# Designing a nanobody against a thioredoxin family protein

The target was a thioredoxin family protein from an unclassified Nitrosopumilus.

Target sequence: MKIQLITSEGCVGCEKIEKMLDEFRIDYELVDVAKNPRILEKFPVFMAPALIKNDEIVFTGVPKREEFLKKLGIDSNLK

Starting nanobody, numbered sequentially rather than by an antibody scheme: QVQLVESGGSLVQPGGSLRLSCAASGRTISTLLVGWFRQAPGKEREFVAAIGSGGGSTNYADSAKGRFTLSRDNTKNTVYLQMNSLKPDDTAVYYCAALDYYDDGGRTRVYVYWGQGTQVTVSS

Folding the sequences together gives this model.
Amino acid sequence: MKIQLITSEGCVGCEKIEKMLDEFRIDYELVDVAKNPRILEKFPVFMAPALIKNDEIVFTGVPKREEFLKKLGIDSNLK
Amino acid sequence: QVQLVESGGSLVQPGGSLRLSCAASGRTISTLLVGWFRQAPGKEREFVAAIGSGGGSTNYADSAKGRFTLSRDNTKNTVYLQMNSLKPDDTAVYYCAALDYYDDGGRTRVYVYWGQGTQVTVSS
């Protein structure tokens, strides 16, 4: 399972998503738009945070915990 | 510096179709990330769909998937939102937005440009 979190400078919502990913022990890569703006060519999003699972945008912004789990299809056996 | 003009909003019956247009001037639309948002009275503006600057890549809100399709015509400097199977819940002012970014000596600058909106009304 490949997880990328699109972030930007000063993104308060990004911290919330990072905490949830850490809580469920999900490995992820941070992709800062300022350092890698070409990510937006592949994943067209207008806001941070944005979560990419296996090269697919699954949500933008900060979902509620239950929606976070549903959108990720979180299986604790995946790495 | 970038001007966006939406058009195509109209009154339609449930189940109908509309094609919205977002014409850009001041910049080549293929160099921009372009998206559609909508706002119904008394509700927050919500994301509908976006198409990436590199072309081809799209992102649709759950409410739009399977019913709405983005396309781009670079010769007309225009992005289209084809809306099918319209429902009363789709009634809103639809806004086109463009996001541009570039490096400024080590820091990316980001600009967001908005159009004026076009009214879509789906009568029950």

The structures and binding effects described here, however plausible, were computed rather than measured.

Step 1. L33V and Y101F, placed in the starting design, were predicted to be highly favorable to binding. In CDR1, L33 had rested on target P44 and F46; the smaller valine kept both and added E41. In CDR3, Y101 had lain against target P37 and L40, and phenylalanine also reached R38 and E41. Binder S53 gained hydrogen bonds to target E41 and binder A50 met P44, while binder T108 left A34. Trimming the two side chains may have let the nanobody settle closer to this helix. Both changes were carried forward.

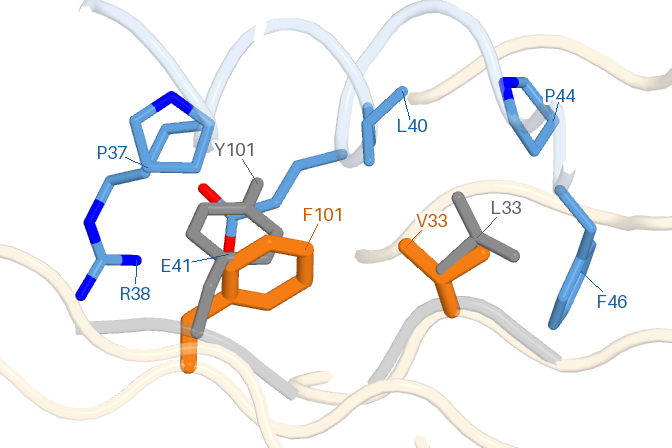
L33V and Y101F, with the old binder laid onto the new pose, showing old side chains in gray, new ones in orange, and target P37, R38, L40, E41, P44 and F46 in blue. Here and below, any dashes link polar atoms that lie close in one sampled model; the text counts only contacts that most of the models share.

Step 2. The binder carrying S53T, N59D, F101Y and Y102K fell far below the best design so far in predicted binding. It could not be placed reliably on the target. In CDR2, S53 had hydrogen-bonded to target E41, and N59 to the backbone of target P44. Aspartate lacks asparagine's hydrogen-bond donor, which may have mattered, as may the restored hydroxyl at 101. Binder Y102 had only grazed target R38. None of the changes was kept.

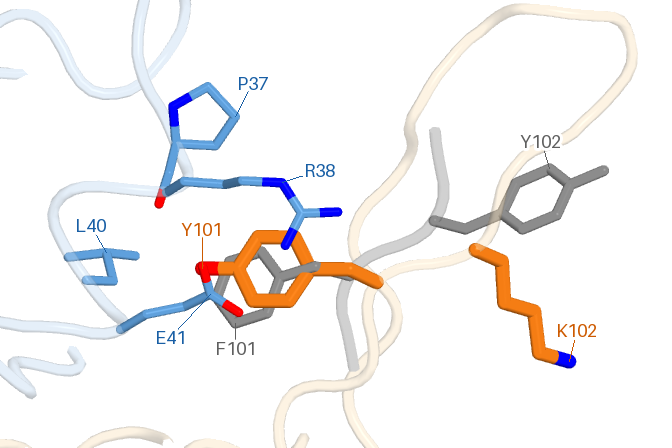
F101Y and Y102K laid onto the earlier pose, beside target P37, R38, L40 and E41.

Step 3. The I51L, N59F and V110I variant was predicted to be a better binder than the best design so far. Binder position 59 gave up its hydrogen bond to target P44, but the new ring spread across target I57, F59 and T60, where asparagine had reached only I57. An aromatic ring plausibly suited this largely nonpolar strand. Binder 51 still brushed target P44 and binder 110 still lay on P37, though no change was tested alone. All three were carried forward.

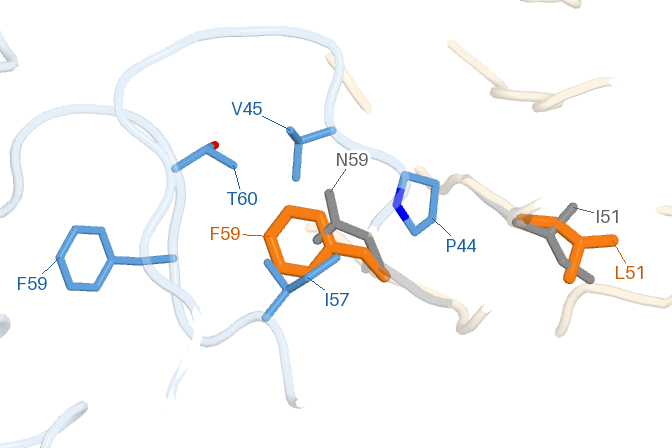
N59F and I51L near target P44, V45, I57, F59 and T60.

Step 4. Modeling suggested that F59L, L99V and T108V greatly loosened binding relative to the best design so far. No dependable pose emerged. Binder F59 had covered the target strand, L99 in CDR3 had touched target L40 and F46, and T108 had met target P37 and R38. All the replacements were hydrophobic, so lost reach or altered shape may have been the problem. They were discarded.

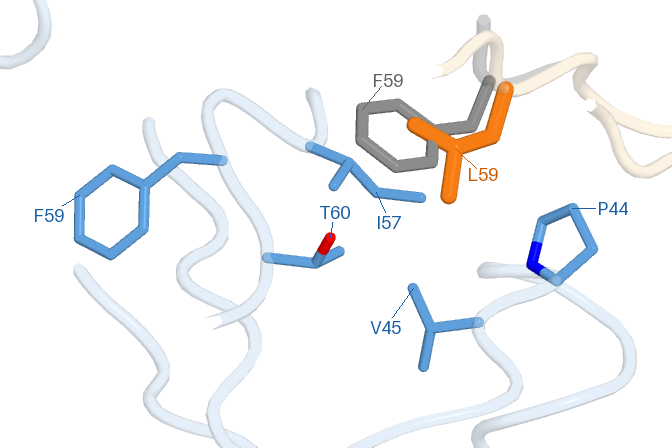
F59L beside target I57, F59 and T60.

Step 5. The prediction for V33N, S53Y, L99V and D103L was strongly affinity-reducing. The variant had no reliable pose and was dropped. Asparagine put a polar amide where binder V33 had met target P44 and F46, and tyrosine added bulk where S53 had sat close to target E41. Valine again shortened residue 99, while leucine could not replace the salt bridge from D103 to target R38. Any of these could have contributed.

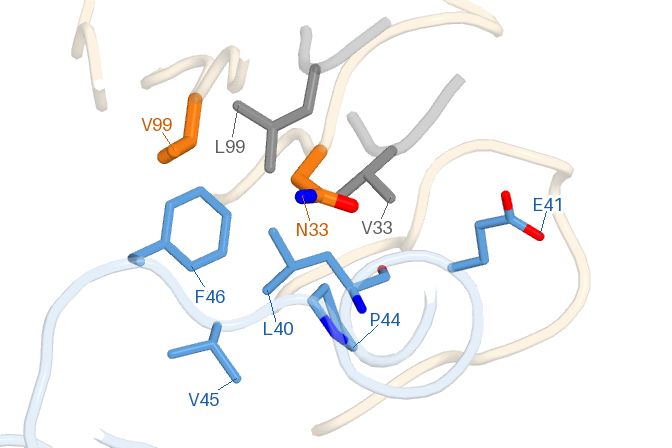
V33N and L99V near target L40, E41, P44 and F46.

Step 6. G52N, S57G, T58R and L99R, placed in the best design so far, appeared highly unfavorable to predicted binding. The binding geometry was uncertain. Binder G52 and T58 had only skimmed the target, whereas S57 had hydrogen-bonded to the backbone of target K42. L99R brought a charge to a position facing the nonpolar target L40 and F46, a likely but unproven cost. The set was rejected.

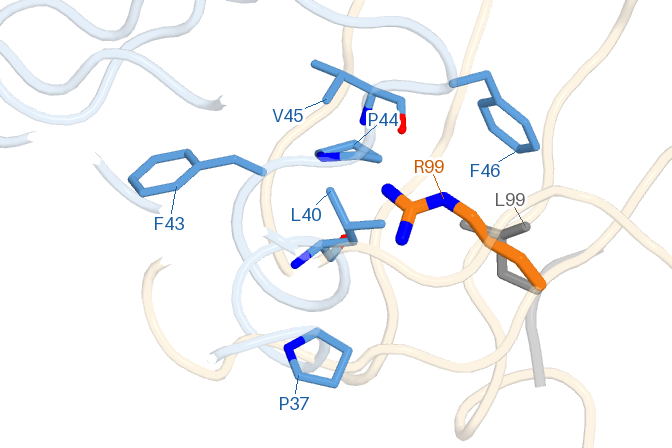
L99R laid onto the earlier pose, near target L40, P44 and F46.

Step 7. With S57Y and T108I, the binder was predicted to underperform the best design so far by a wide margin. Y57 lost serine's hydrogen bonds to target K42, instead bonding to the backbone of target I57 and touching F43, P44 and E56. I108 retained target P37 and R38. Elsewhere, binder F59 lost target F59, and binder F101 and D103 both lost R38. The tyrosine's new contacts may have come at the expense of established ones. Neither change was kept.

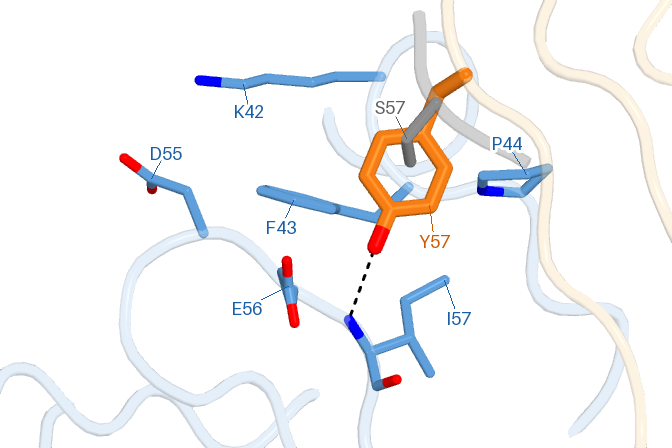
S57Y among target K42, F43, P44, E56 and I57.

Step 8. The I29V, T108I and V112E variant was computed to be about as good a binder as the best design so far. Binder 29 made no steady contact before or after, I108 still met target P37 and R38, and E112 newly grazed target F46. Binder L99 lost target L40, and D103 lost its salt bridge to target R38, with little net effect. Isoleucine thus seemed tolerable at 108, pointing to S57Y as the likelier liability in step 7. These changes were not adopted.

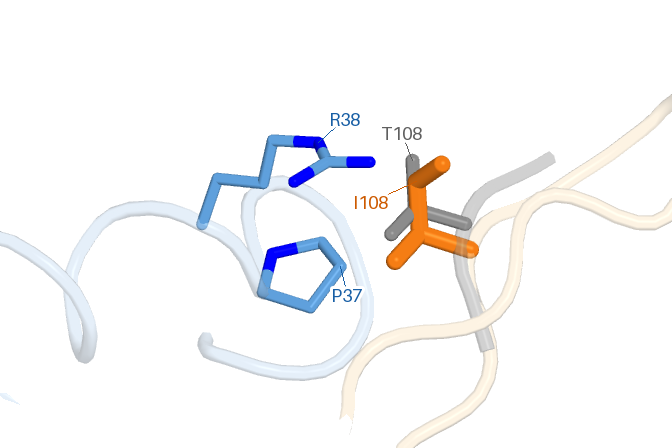
T108I beside target P37 and R38.

Step 9. The modeled complex suggested that S57Y and Y111R loosened binding compared with the best design so far. Y57 again traded the backbone of target K42 for that of I57. Binder F59 again lost target F59, and binder S53 no longer nestled against E41. Binder 111 had no steady contact in either form, so the tyrosine's placement seemed the more probable cause. The pair was set aside.

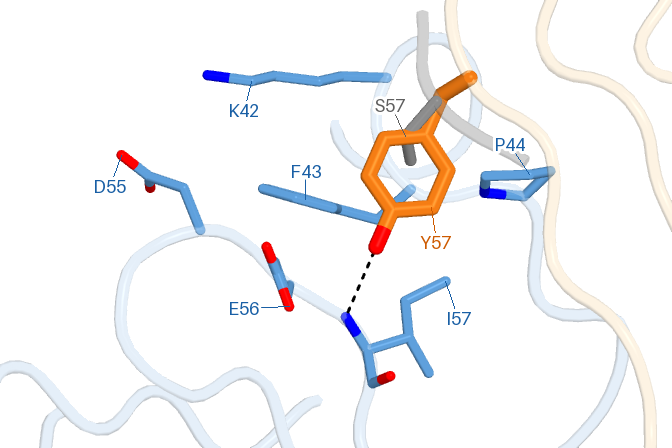
S57Y near target K42, F43, P44, E56 and I57.

Step 10. D103Y with T108I was predicted to be strongly affinity-reducing. No trustworthy pose was found, and both were dropped. Binder D103 had paired with target R38, but step 8 had tolerated both T108I and the loss of that salt bridge. The bulky ring at 103, or the removal of the negative charge altogether, was therefore a more plausible explanation.

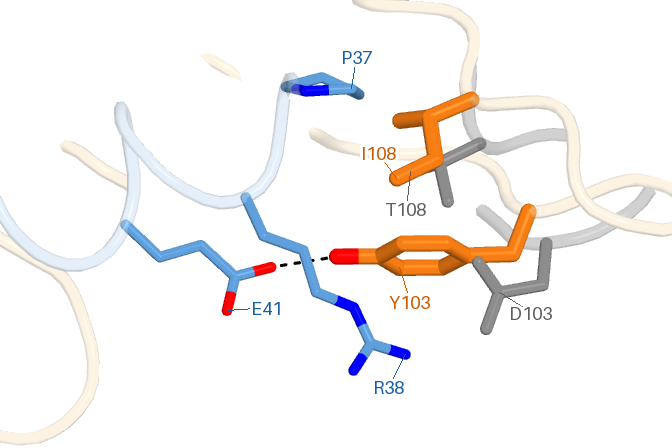
D103Y and T108I beside target P37, R38 and E41.

Step 11. L51I and F101K, introduced into the best design so far, were predicted to be highly unfavorable to binding. The variant lacked a convincing pose and was rejected. L51I merely restored the original residue at a marginal contact. F101K replaced a ring spanning target P37, R38, L40 and E41 with a flexible, positive side chain, probably sacrificing packing and perhaps repelling R38.

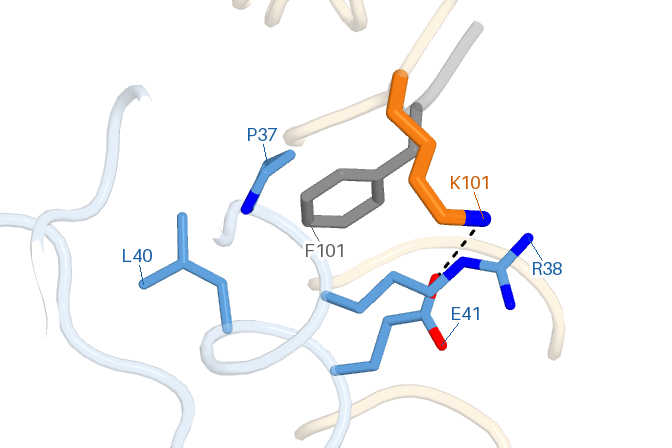
F101K beside target P37, R38, L40 and E41.

Step 12. The binder carrying G54S, S57Y, Y111R and V112E outperformed the best design so far in predicted binding. This time Y57 preserved the backbone-to-backbone hydrogen bond with target K42 while lying against K42, F43 and D55, and binder F59 kept its strand contacts. S54 and R111 made no steady contact, and E112 only brushed target F46. The variant differed from that of step 9 only by G54S and V112E, so one or both presumably helped accommodate the tyrosine, although the contacts did not explain how. All four were carried forward.

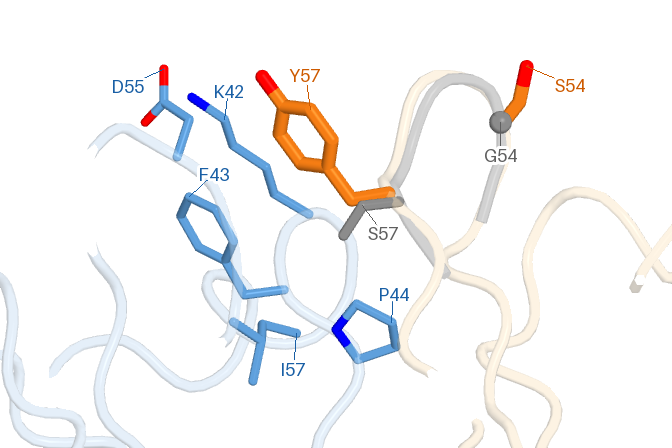
S57Y and G54S with target K42, F43, P44 and D55.

Step 13. The S53Y and Y57W variant was predicted to be a far worse binder than the best design so far. It could not be positioned with confidence. Both changes enlarged CDR2 residues whose backbones had bonded to the target's, S53 at E41 and Y57 at K42. Such bonds need a close approach, which the extra bulk may have prevented. Neither was retained.

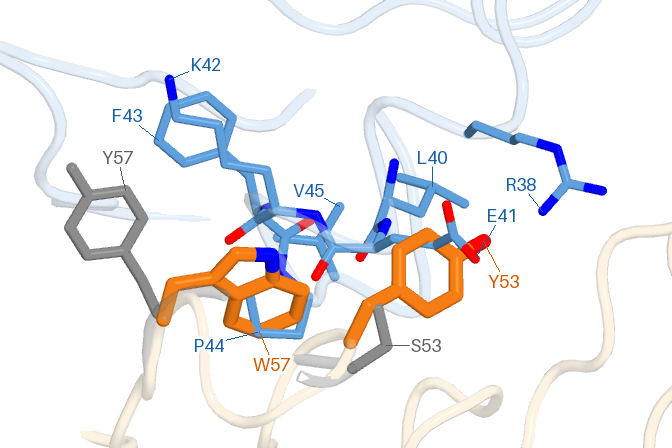
S53Y and Y57W laid onto the earlier pose, near target E41, K42, F43 and P44.

Step 14. Modeling indicated that Y57D and F59S greatly loosened binding relative to the best design so far. No reliable complex resulted, and the pair was discarded. The two binder rings had together covered target K42, F43, V45, D55, I57, F59 and T60. Small polar residues would probably leave much of that surface bare, and aspartate might also repel target D55.

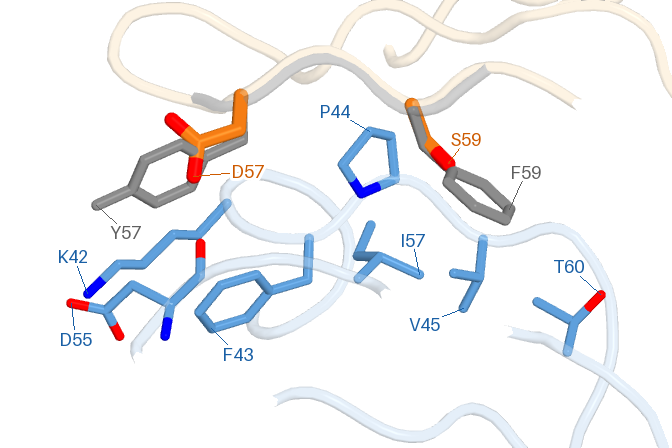
Y57D and F59S laid onto the earlier pose, near target K42, F43, D55, I57 and T60.

Step 15. The prediction for S53R, F59Y, L99F and T108A was a large loss of affinity. The pose was again uncertain. Arginine and phenylalanine added bulk facing target E41 and F46, respectively; tyrosine brought a hydroxyl to the target strand; and alanine offered less surface to target P37 and R38. Their effects could not be separated, and none was kept.

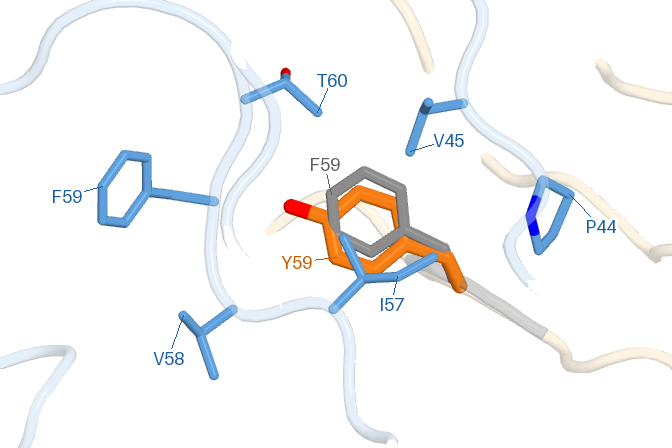
F59Y laid onto the earlier pose, beside target V45, I57, F59 and T60.

Step 16. L51I, F101K and D103Q, placed in the best design so far, were computed to be highly unfavorable to binding. As in step 11, no credible pose was obtained once lysine replaced the ring against the target helix. Glutamine also removed the charge that had paired with target R38. The repeated result suggested that lysine suited 101 poorly, although L51I accompanied it both times. The changes were dropped.

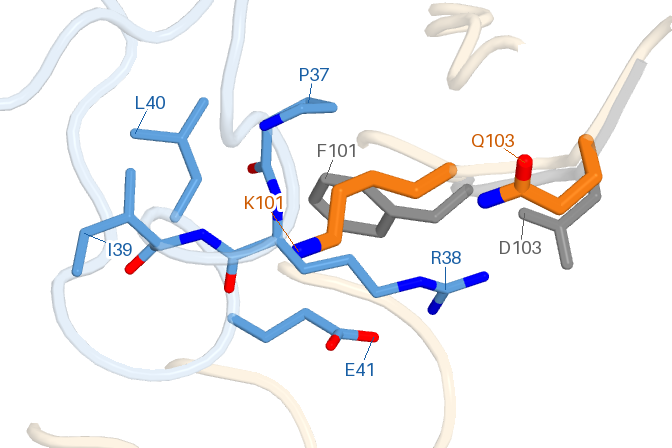
F101K and D103Q laid onto the earlier pose, beside target P37, R38, L40 and E41.

The best design overall came from step 12 and was predicted to bind far better than the starting nanobody, with a confidently modeled interface. It carried L33V, I51L, G54S, S57Y, N59F, Y101F, V110I, Y111R and V112E.

Final sequence: QVQLVESGGSLVQPGGSLRLSCAASGRTISTLVVGWFRQAPGKEREFVAALGSSGGYTFYADSAKGRFTLSRDNTKNTVYLQMNSLKPDDTAVYYCAALDFYDDGGRTRIREYWGQGTQVTVSS

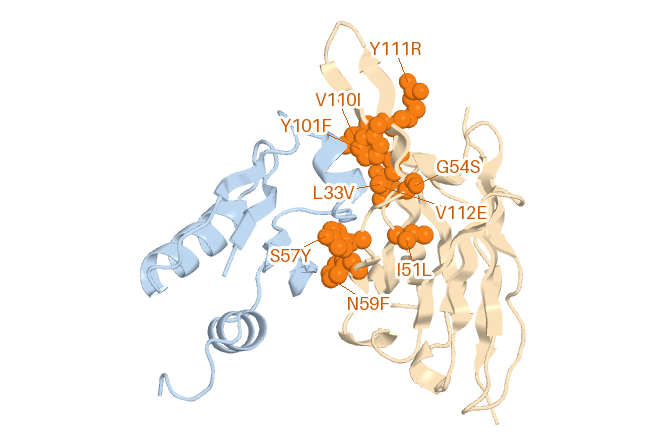
The whole final complex, with the target in pale blue, the binder in pale orange, and side chains that differ from the start as orange spheres.

Against this target, the predictions favored closely fitted nonpolar side chains in three areas. Binder V33, F37, A50, A97 and L99 surrounded target F46. Binder F101 lay along the helix from target P37 to E41, supported by T108 and I110. Binder F59 covered target V45, I57, F59 and T60. Around these, the favored design had a small serine at 53, backbone hydrogen bonds from 53 and 57 to target E41 and K42, and salt bridges from D62 and D103 to target K71 and R38. Tyrosine at 57 was favored only in the combination that preserved the K42 bond.

The predictions disfavored variants with a polar residue at binder 33, larger residues at 53, tryptophan or aspartate at 57, lysine at 101, or replacements for F59, L99 or D103. Because every step combined changes, these were best read as tendencies rather than rules for single residues.